# Nanobody variants against an EthD domain protein

Target, an EthD domain-containing protein from Paracoccaceae: MSAQVSGPALTLVFLEDAMVLTRRTFADWRAVQEHFPRYKASLAPDVPAHLVEYLSFDYPDMPEATGHDWSEVVAAFVASGAEEMPLARDGAWVCRC

Starting nanobody (VHH): QVQLQESGGGLVQPGGSLRLSCAASGSTSSINSMGWYRQAPGKQRELVAAIFSSGNTLYADSVKGRFTISRDNAKNTVYLQMNSLKPEDTAVYYCTAGLSDTRKKYWGQGTQVTVSS

Computed backbone of the complex, before any changes:
Amino acid sequence: MSAQVSGPALTLVFLEDAMVLTRRTFADWRAVQEHFPRYKASLAPDVPAHLVEYLSFDYPDMPEATGHDWSEVVAAFVASGAEEMPLARDGAWVCRC
Amino acid sequence: QVQLQESGGGLVQPGGSLRLSCAASGSTSSINSMGWYRQAPGKQRELVAAIFSSGNTLYADSVKGRFTISRDNAKNTVYLQMNSLKPEDTAVYYCTAGLSDTRKKYWGQGTQVTVSS
């Protein structure tokens, strides 16, 4: 990657049947749980570059399946200004860049 | 090949502390990340913490502020300092290591952590 993704801290959320990336801030993980139906877990808020490293480590199948790198997907989300973006739903990758 | 050996698990009371260790051996030069996952009975394995060769660390939201991941590069060893333990932290904890050159991910055998009065 020739450039790192920059931006404010984001929260990666794991739901029973989805993965979601959100820029919404929460007081703690219980607030994340209250906000998202069917909450399973979330990562502590972190900068986009750190999340790209993690996603590349744990989800290398996304780029193979979609043809997009995690850096492209996360950068597109940061640039979009949207509050949240689904990454996966019902066992399939739905993230776009 | 990479072998991972966890140690430090055990039984502890709520509010207590444990320190997990994971020593990597074998072909360790291409390890670019190490971390900890946990699996409670009847639940799926979940990330607890990871540390990357860049120095970046990342935590599950439920453990941030209570757990600290660190590493000793000279020993190829990663540690998880677990403070303020709660019953919901009860699980088998697995060490992992990721290799940059092959994208292979190696797992340890796991160490049991039980938080109970």

The site combined a helical face of the target (H50, E53, Y54, F57, D58, P60) with a neighbouring strand and loop (K40 to D46) and W29. Numbering is sequential along each chain, with no antibody scheme applied. Nothing was assayed: all structures and effects on binding were model predictions.

Each variant was built on the incumbent, the best design so far, and compared with it. Residues belong to the binder unless marked as the target's.

## 1. S54A

S54 in CDR2 hydrogen-bonded to target E53. Due to S54A, the predicted interaction was severely undermined, and the starting design stayed. No reliable pose emerged. Alanine lacks the hydroxyl, so that bond to the carboxylate was probably an important anchor.

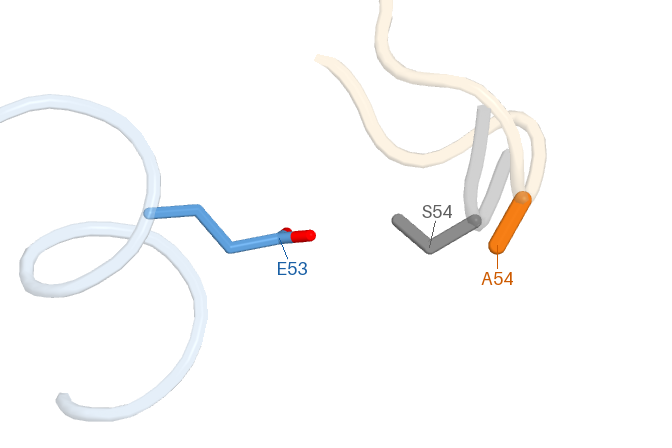
S54A beside target E53, with the old side chain gray, the new one orange and target residues blue. The close-ups each come from a single predicted structure, whose polar contacts are dashed; the text counts only contacts that most of the models share.

## 2. N56F

N56 in CDR2 hydrogen-bonded to target H50 and E53 and packed against that histidine. On this prediction, N56F would make binding weaker, so it was dropped. Phenylalanine still lay against target H50, but the hydrogen bonds disappeared, as did one from framework D61 to target S42. Packing apparently could not replace the amide's polar contacts.

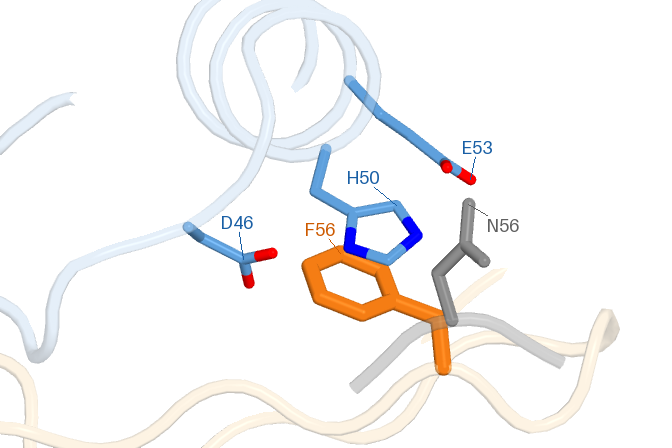
N56F with target D46, H50 and E53.

## 3. Y59E

Y59 in CDR2 made a backbone-to-backbone hydrogen bond with target A44. Predicted binding of the Y59E variant showed a large loss relative to the incumbent, and it was discarded. The model could not place it confidently. Glutamate can make the same backbone bond, so the contacts did not explain this; repulsion from target D46 was one possibility.

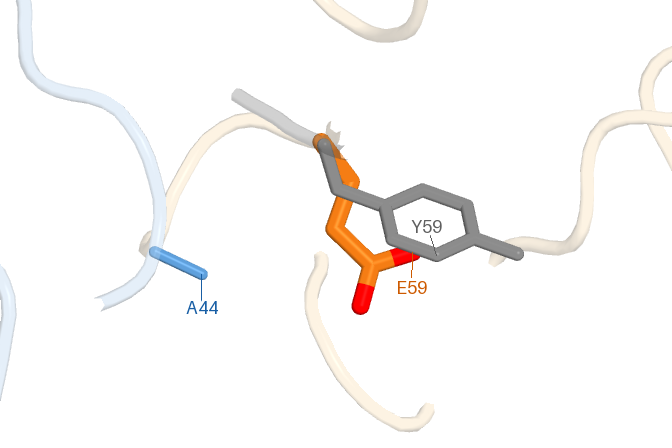
Y59E near target A44.

## 4. F52Y

F52 in CDR2 nestled against target E53, Y54 and F57. With F52Y present, the binder's hold was expected to loosen greatly, and the mutation was rejected. There was no dependable pose. Tyrosine adds only a hydroxyl, which suggested a snug site with no room or partner for it.

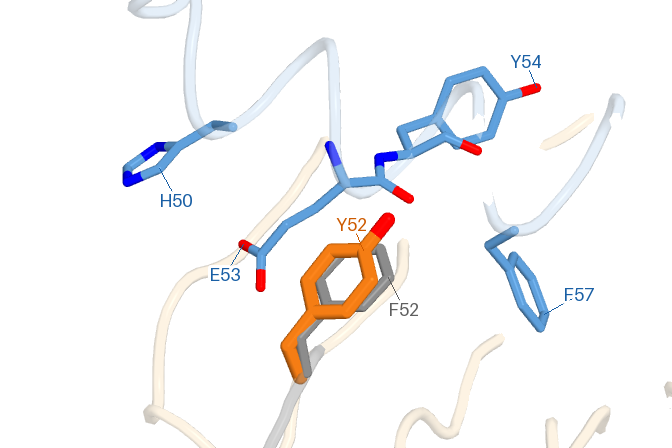
F52Y among target H50, E53, Y54 and F57.

## 5. R103L

R103 in CDR3 only grazed target P60. Due to R103L, the modelled interaction was badly undermined, leaving the incumbent in place. No convincing complex formed. So faint a contact did not account for the loss, though a polar side chain may suit this edge of an acidic surface better.

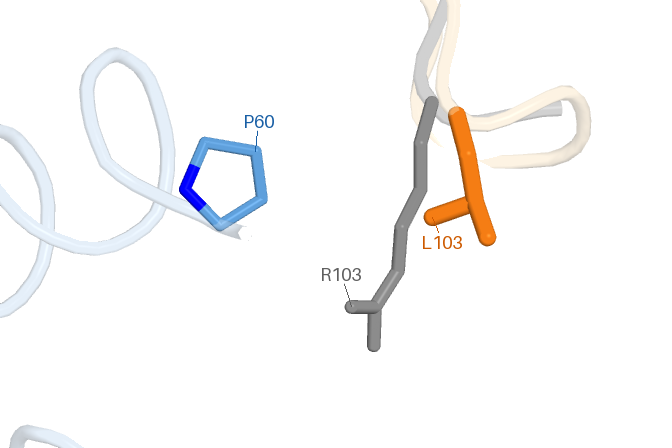
R103L near target P60.

## 6. L58I

L58 in CDR2 packed against target L43 and Y54. On this prediction, L58I would make binding stronger, and the variant became the incumbent. Isoleucine kept those contacts and also reached target D46 and H50, although D61 stopped packing on target S42. Branching closer to the backbone probably filled this hollow better.

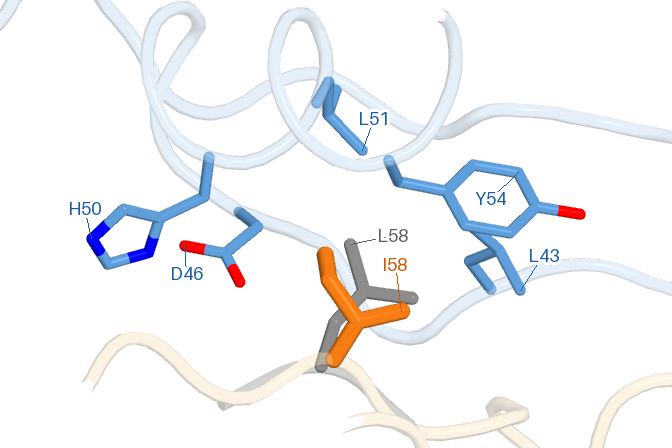
L58I with target L43, D46, H50, L51 and Y54.

## 7. G98R

G98 in CDR3 hardly touched target F57. Predicted binding of the G98R variant was on a par with the incumbent, which was retained. Arginine packed on target F57 and P60 and hydrogen-bonded to that phenylalanine's backbone. The cost of ordering and desolvating a long, charged side chain may have cancelled the benefit.

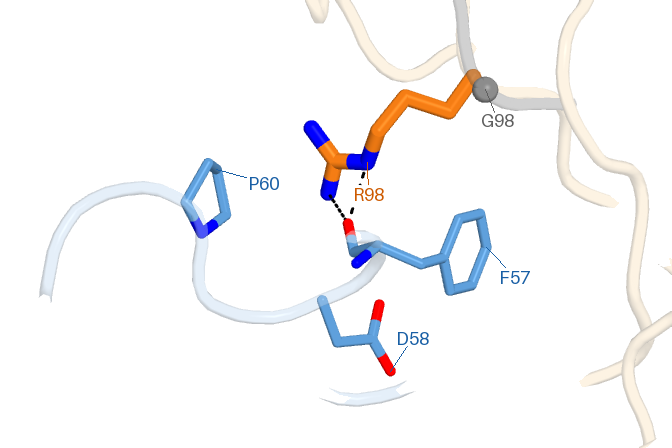
G98R with target F57, D58 and P60.

## 8. F52Y+K105N

F52 lay against target E53, Y54 and F57, while K105 in CDR3 packed on target F57 and formed a salt bridge with target D58. With F52Y+K105N present, the modelled hold loosened sharply, and neither mutation was kept. The pose was unreliable. F52Y had done this alone, so the pair revealed little about K105N.

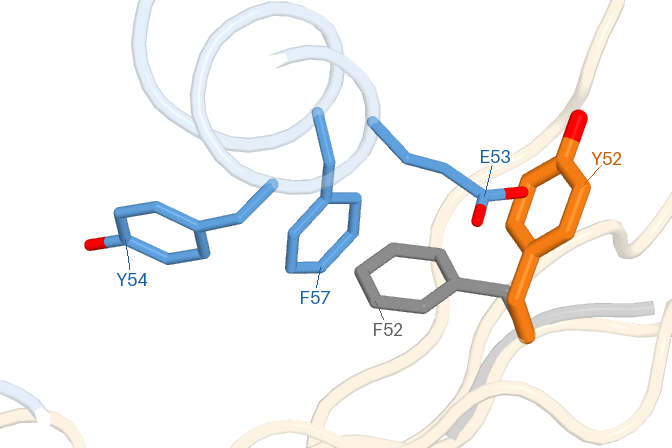
F52Y, from the F52Y+K105N variant, with target E53, Y54 and F57.

## 9. T57V

T57 in CDR2 brushed target D46 and H50. With T57V, the predicted interaction was essentially undisturbed, and the incumbent stayed. Valine only skimmed target D46, while D61 regained its packing on target S42. The threonine hydroxyl seemed to contribute little.

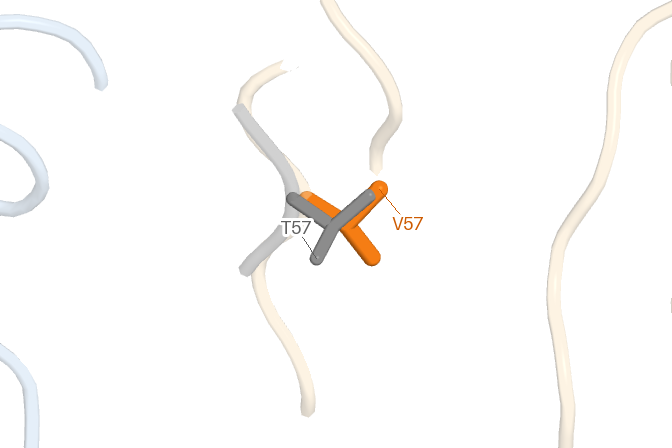
T57V, with no target residue close enough to draw.

## 10. F52G

The F52 ring rested on target E53, Y54 and F57. On this prediction, F52G would make binding much weaker, so it was discarded. Glycine scarcely reached target F57, and the pose shifted. S54 lost its hydrogen bond to target E53, while the N56 hydrogen bond and I58 packing with target H50 also vanished. The ring probably held the surrounding CDR2 contacts in register.

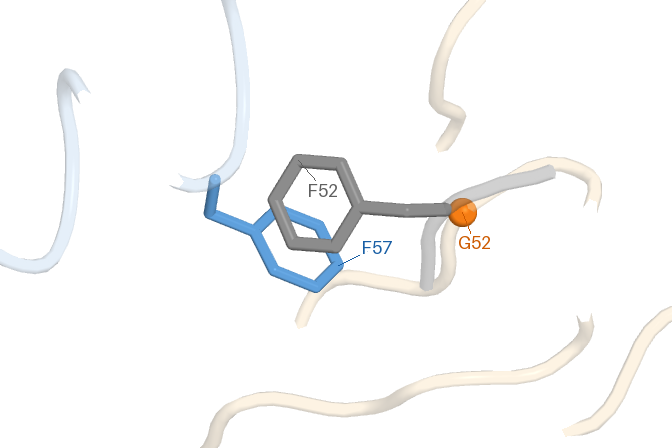
F52G near target F57.

## 11. S33R+S53R

S33 in CDR1 packed on target F57; S53 in CDR2 had no stable target contact. Predicted binding of S33R+S53R showed a gain, making it the new incumbent. R33 packed on target F57 and D58 and formed a salt bridge with the aspartate, while R53 still found no steady partner. N32 gained packing on target F57 as K105 lost it, and D61 again packed on target S42. The salt bridge was a plausible cause, but neither mutation was tested alone.

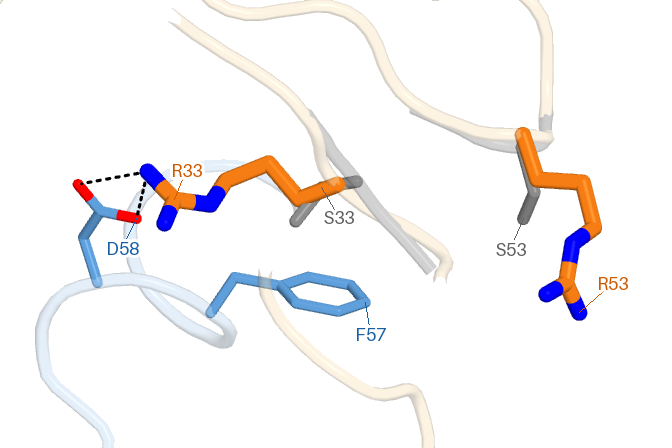
S33R+S53R with target F57 and D58.

## 12. R103H

In this incumbent, R103 packed on target P60 and formed a salt bridge with target E64. With R103H present, the binder's hold was expected to stay about the same, and arginine was retained. Histidine kept the packing without the salt bridge, which therefore looked dispensable.

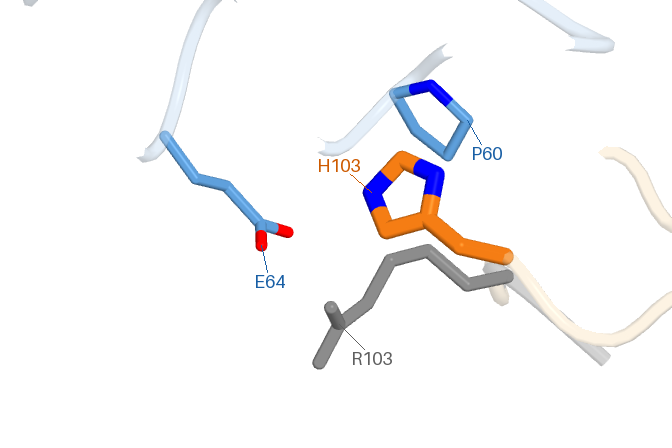
R103H with target P60 and E64.

## 13. Y59H

Y59 still paired with target A44 through the backbone. Y59H left the computed interaction largely undisturbed and was not adopted. Histidine preserved the hydrogen bond, as expected for a main-chain contact.

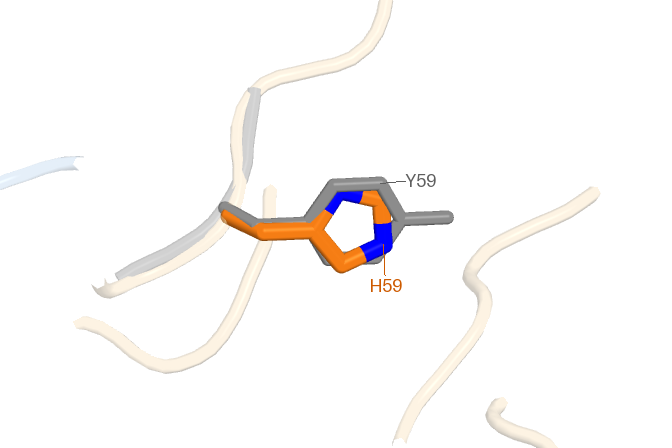
Y59H, with no target residue near enough to show.

## 14. Y59N

This mutation again replaced the tyrosine whose backbone bonded to target A44. On this prediction, Y59N would make binding no different, so Y59 stayed. The bond survived, suggesting that no ring was needed. Charge may have been glutamate's problem, although it was tried on an earlier design.

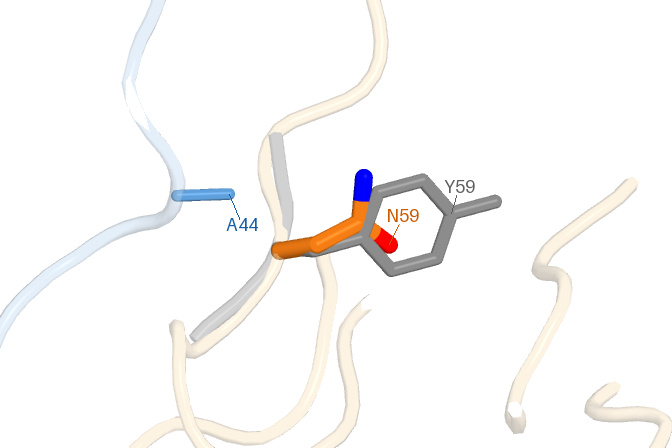
Y59N near target A44.

## 15. K105N

K105 formed a salt bridge with target D58. Predicted binding of the K105N variant matched the incumbent, which remained. Asparagine lost the bridge and only brushed target F57, while framework Y37 gained a hydrogen bond to target Y54 and L47 packed on target L43. With R33 also pairing with target D58, the lysine may have been redundant.

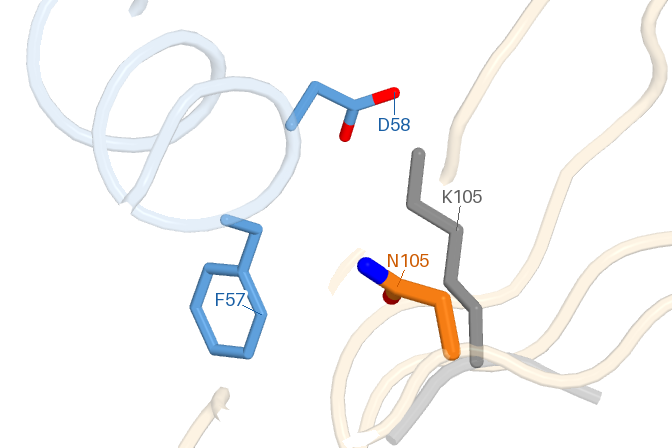
K105N with target F57 and D58.

## 16. L99P

L99 in CDR3 made only glancing contact with target F57. With L99P present, the modelled hold stayed roughly level, and the mutation was not kept. Proline was equally peripheral, and N32 lost its packing on target F57. The loop apparently tolerated the backbone restriction.

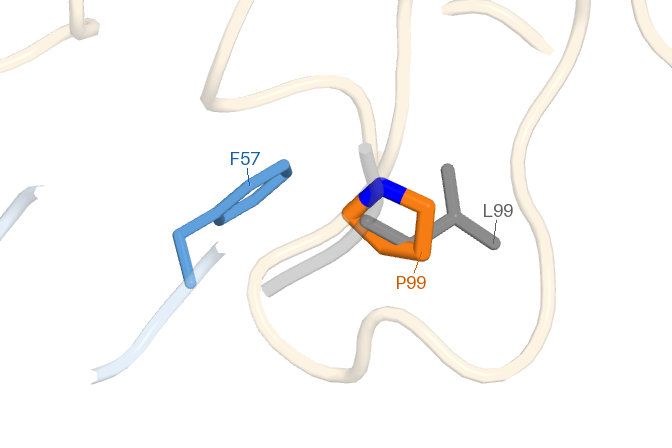
L99P near target F57.

## 17. N32S+R103K

N32 in CDR1 packed on target F57, and R103 packed on target P60 and paired with target E64. Under N32S+R103K, the predicted interaction was about unchanged, as was the incumbent. Serine only grazed target F57, and lysine kept the packing but not the salt bridge. Neither lost contact appeared essential.

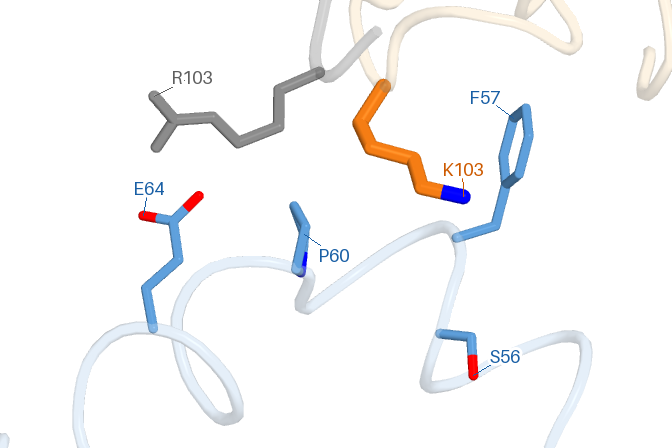
R103K, from the N32S+R103K variant, with target S56, F57, P60 and E64.

## 18. F52L+Y59D

F52 packed against target E53, Y54 and F57, and Y59 bonded to the backbone of target A44. On this prediction, F52L+Y59D would make binding far weaker, and the pair was rejected. No trustworthy pose was found. Either mutation could have been responsible, since one removed the ring at 52 and the other again put an acid at 59.

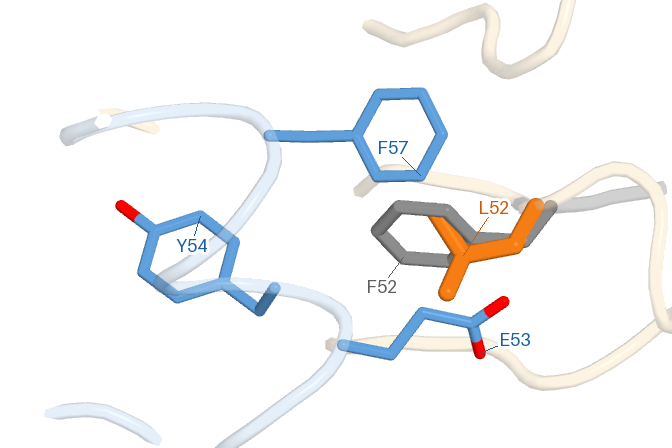
F52L, from the F52L+Y59D variant, with target E53, Y54 and F57.

## 19. G98I

G98 offered no side chain and barely met target F57. Predicted binding of the G98I variant showed a gain, and it became the incumbent. Isoleucine packed on target F57 and D58. R103 gained packing on target F57 and a hydrogen bond to the backbone of target S56, while D61 lost its packing on target S42. A compact hydrophobic group probably covered the aromatic ring at less cost than arginine had in the earlier design.

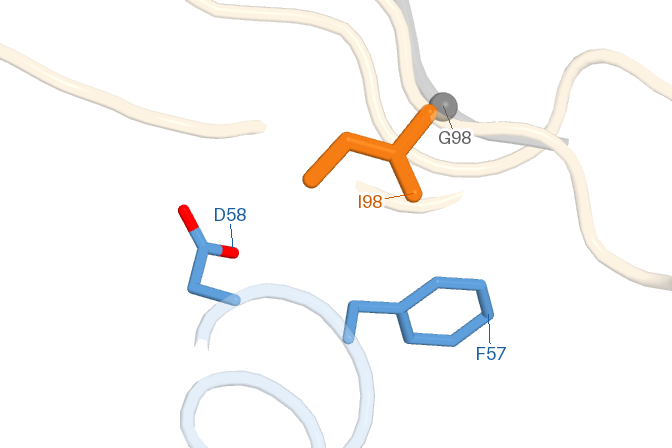
G98I with target F57 and D58.

## The resulting design

The best design overall carried S33R+S53R+L58I+G98I: QVQLQESGGGLVQPGGSLRLSCAASGSTSSINRMGWYRQAPGKQRELVAAIFRSGNTIYADSVKGRFTISRDNAKNTVYLQMNSLKPEDTAVYYCTAILSDTRKKYWGQGTQVTVSS

Its predicted binding was far better than that of the starting nanobody, and its interface was modelled with confidence.

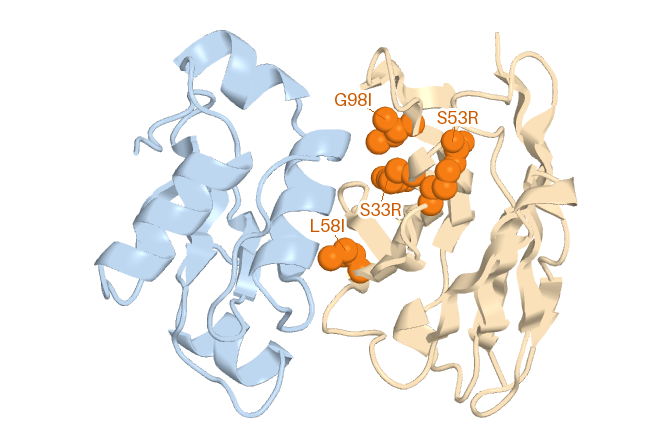
The final complex, with the target pale blue, the binder pale orange and side chains that differ from the start as orange spheres.

## What the predictions favored

The predictions favored a precisely fitted CDR2: phenylalanine at 52 against target E53, Y54 and F57, with small polar S54 and N56 bonding to target E53 and, for N56, H50. Isoleucine suited position 58, beside target L43, H50 and Y54.

Around target F57 and D58, they favored a branched hydrophobic residue at 98 and a positive partner for the aspartate, supplied by K105 and by R33 (which arrived together with R53). Y59 and D61 made backbone bonds to target A44 and S42, and framework Y37 and Q44 hydrogen-bonded to target D58 and K40; of these four positions, only 59 was varied.

The changes to avoid, on these predictions, were replacing F52, removing the hydrogen-bonding groups at 54 or 56, and placing an acid at 59 or leucine at 103. Positions 32, 57, 99 and 105 tolerated substitution, as did 59 with histidine or asparagine and 103 with histidine or lysine, but none of these brought a predicted gain.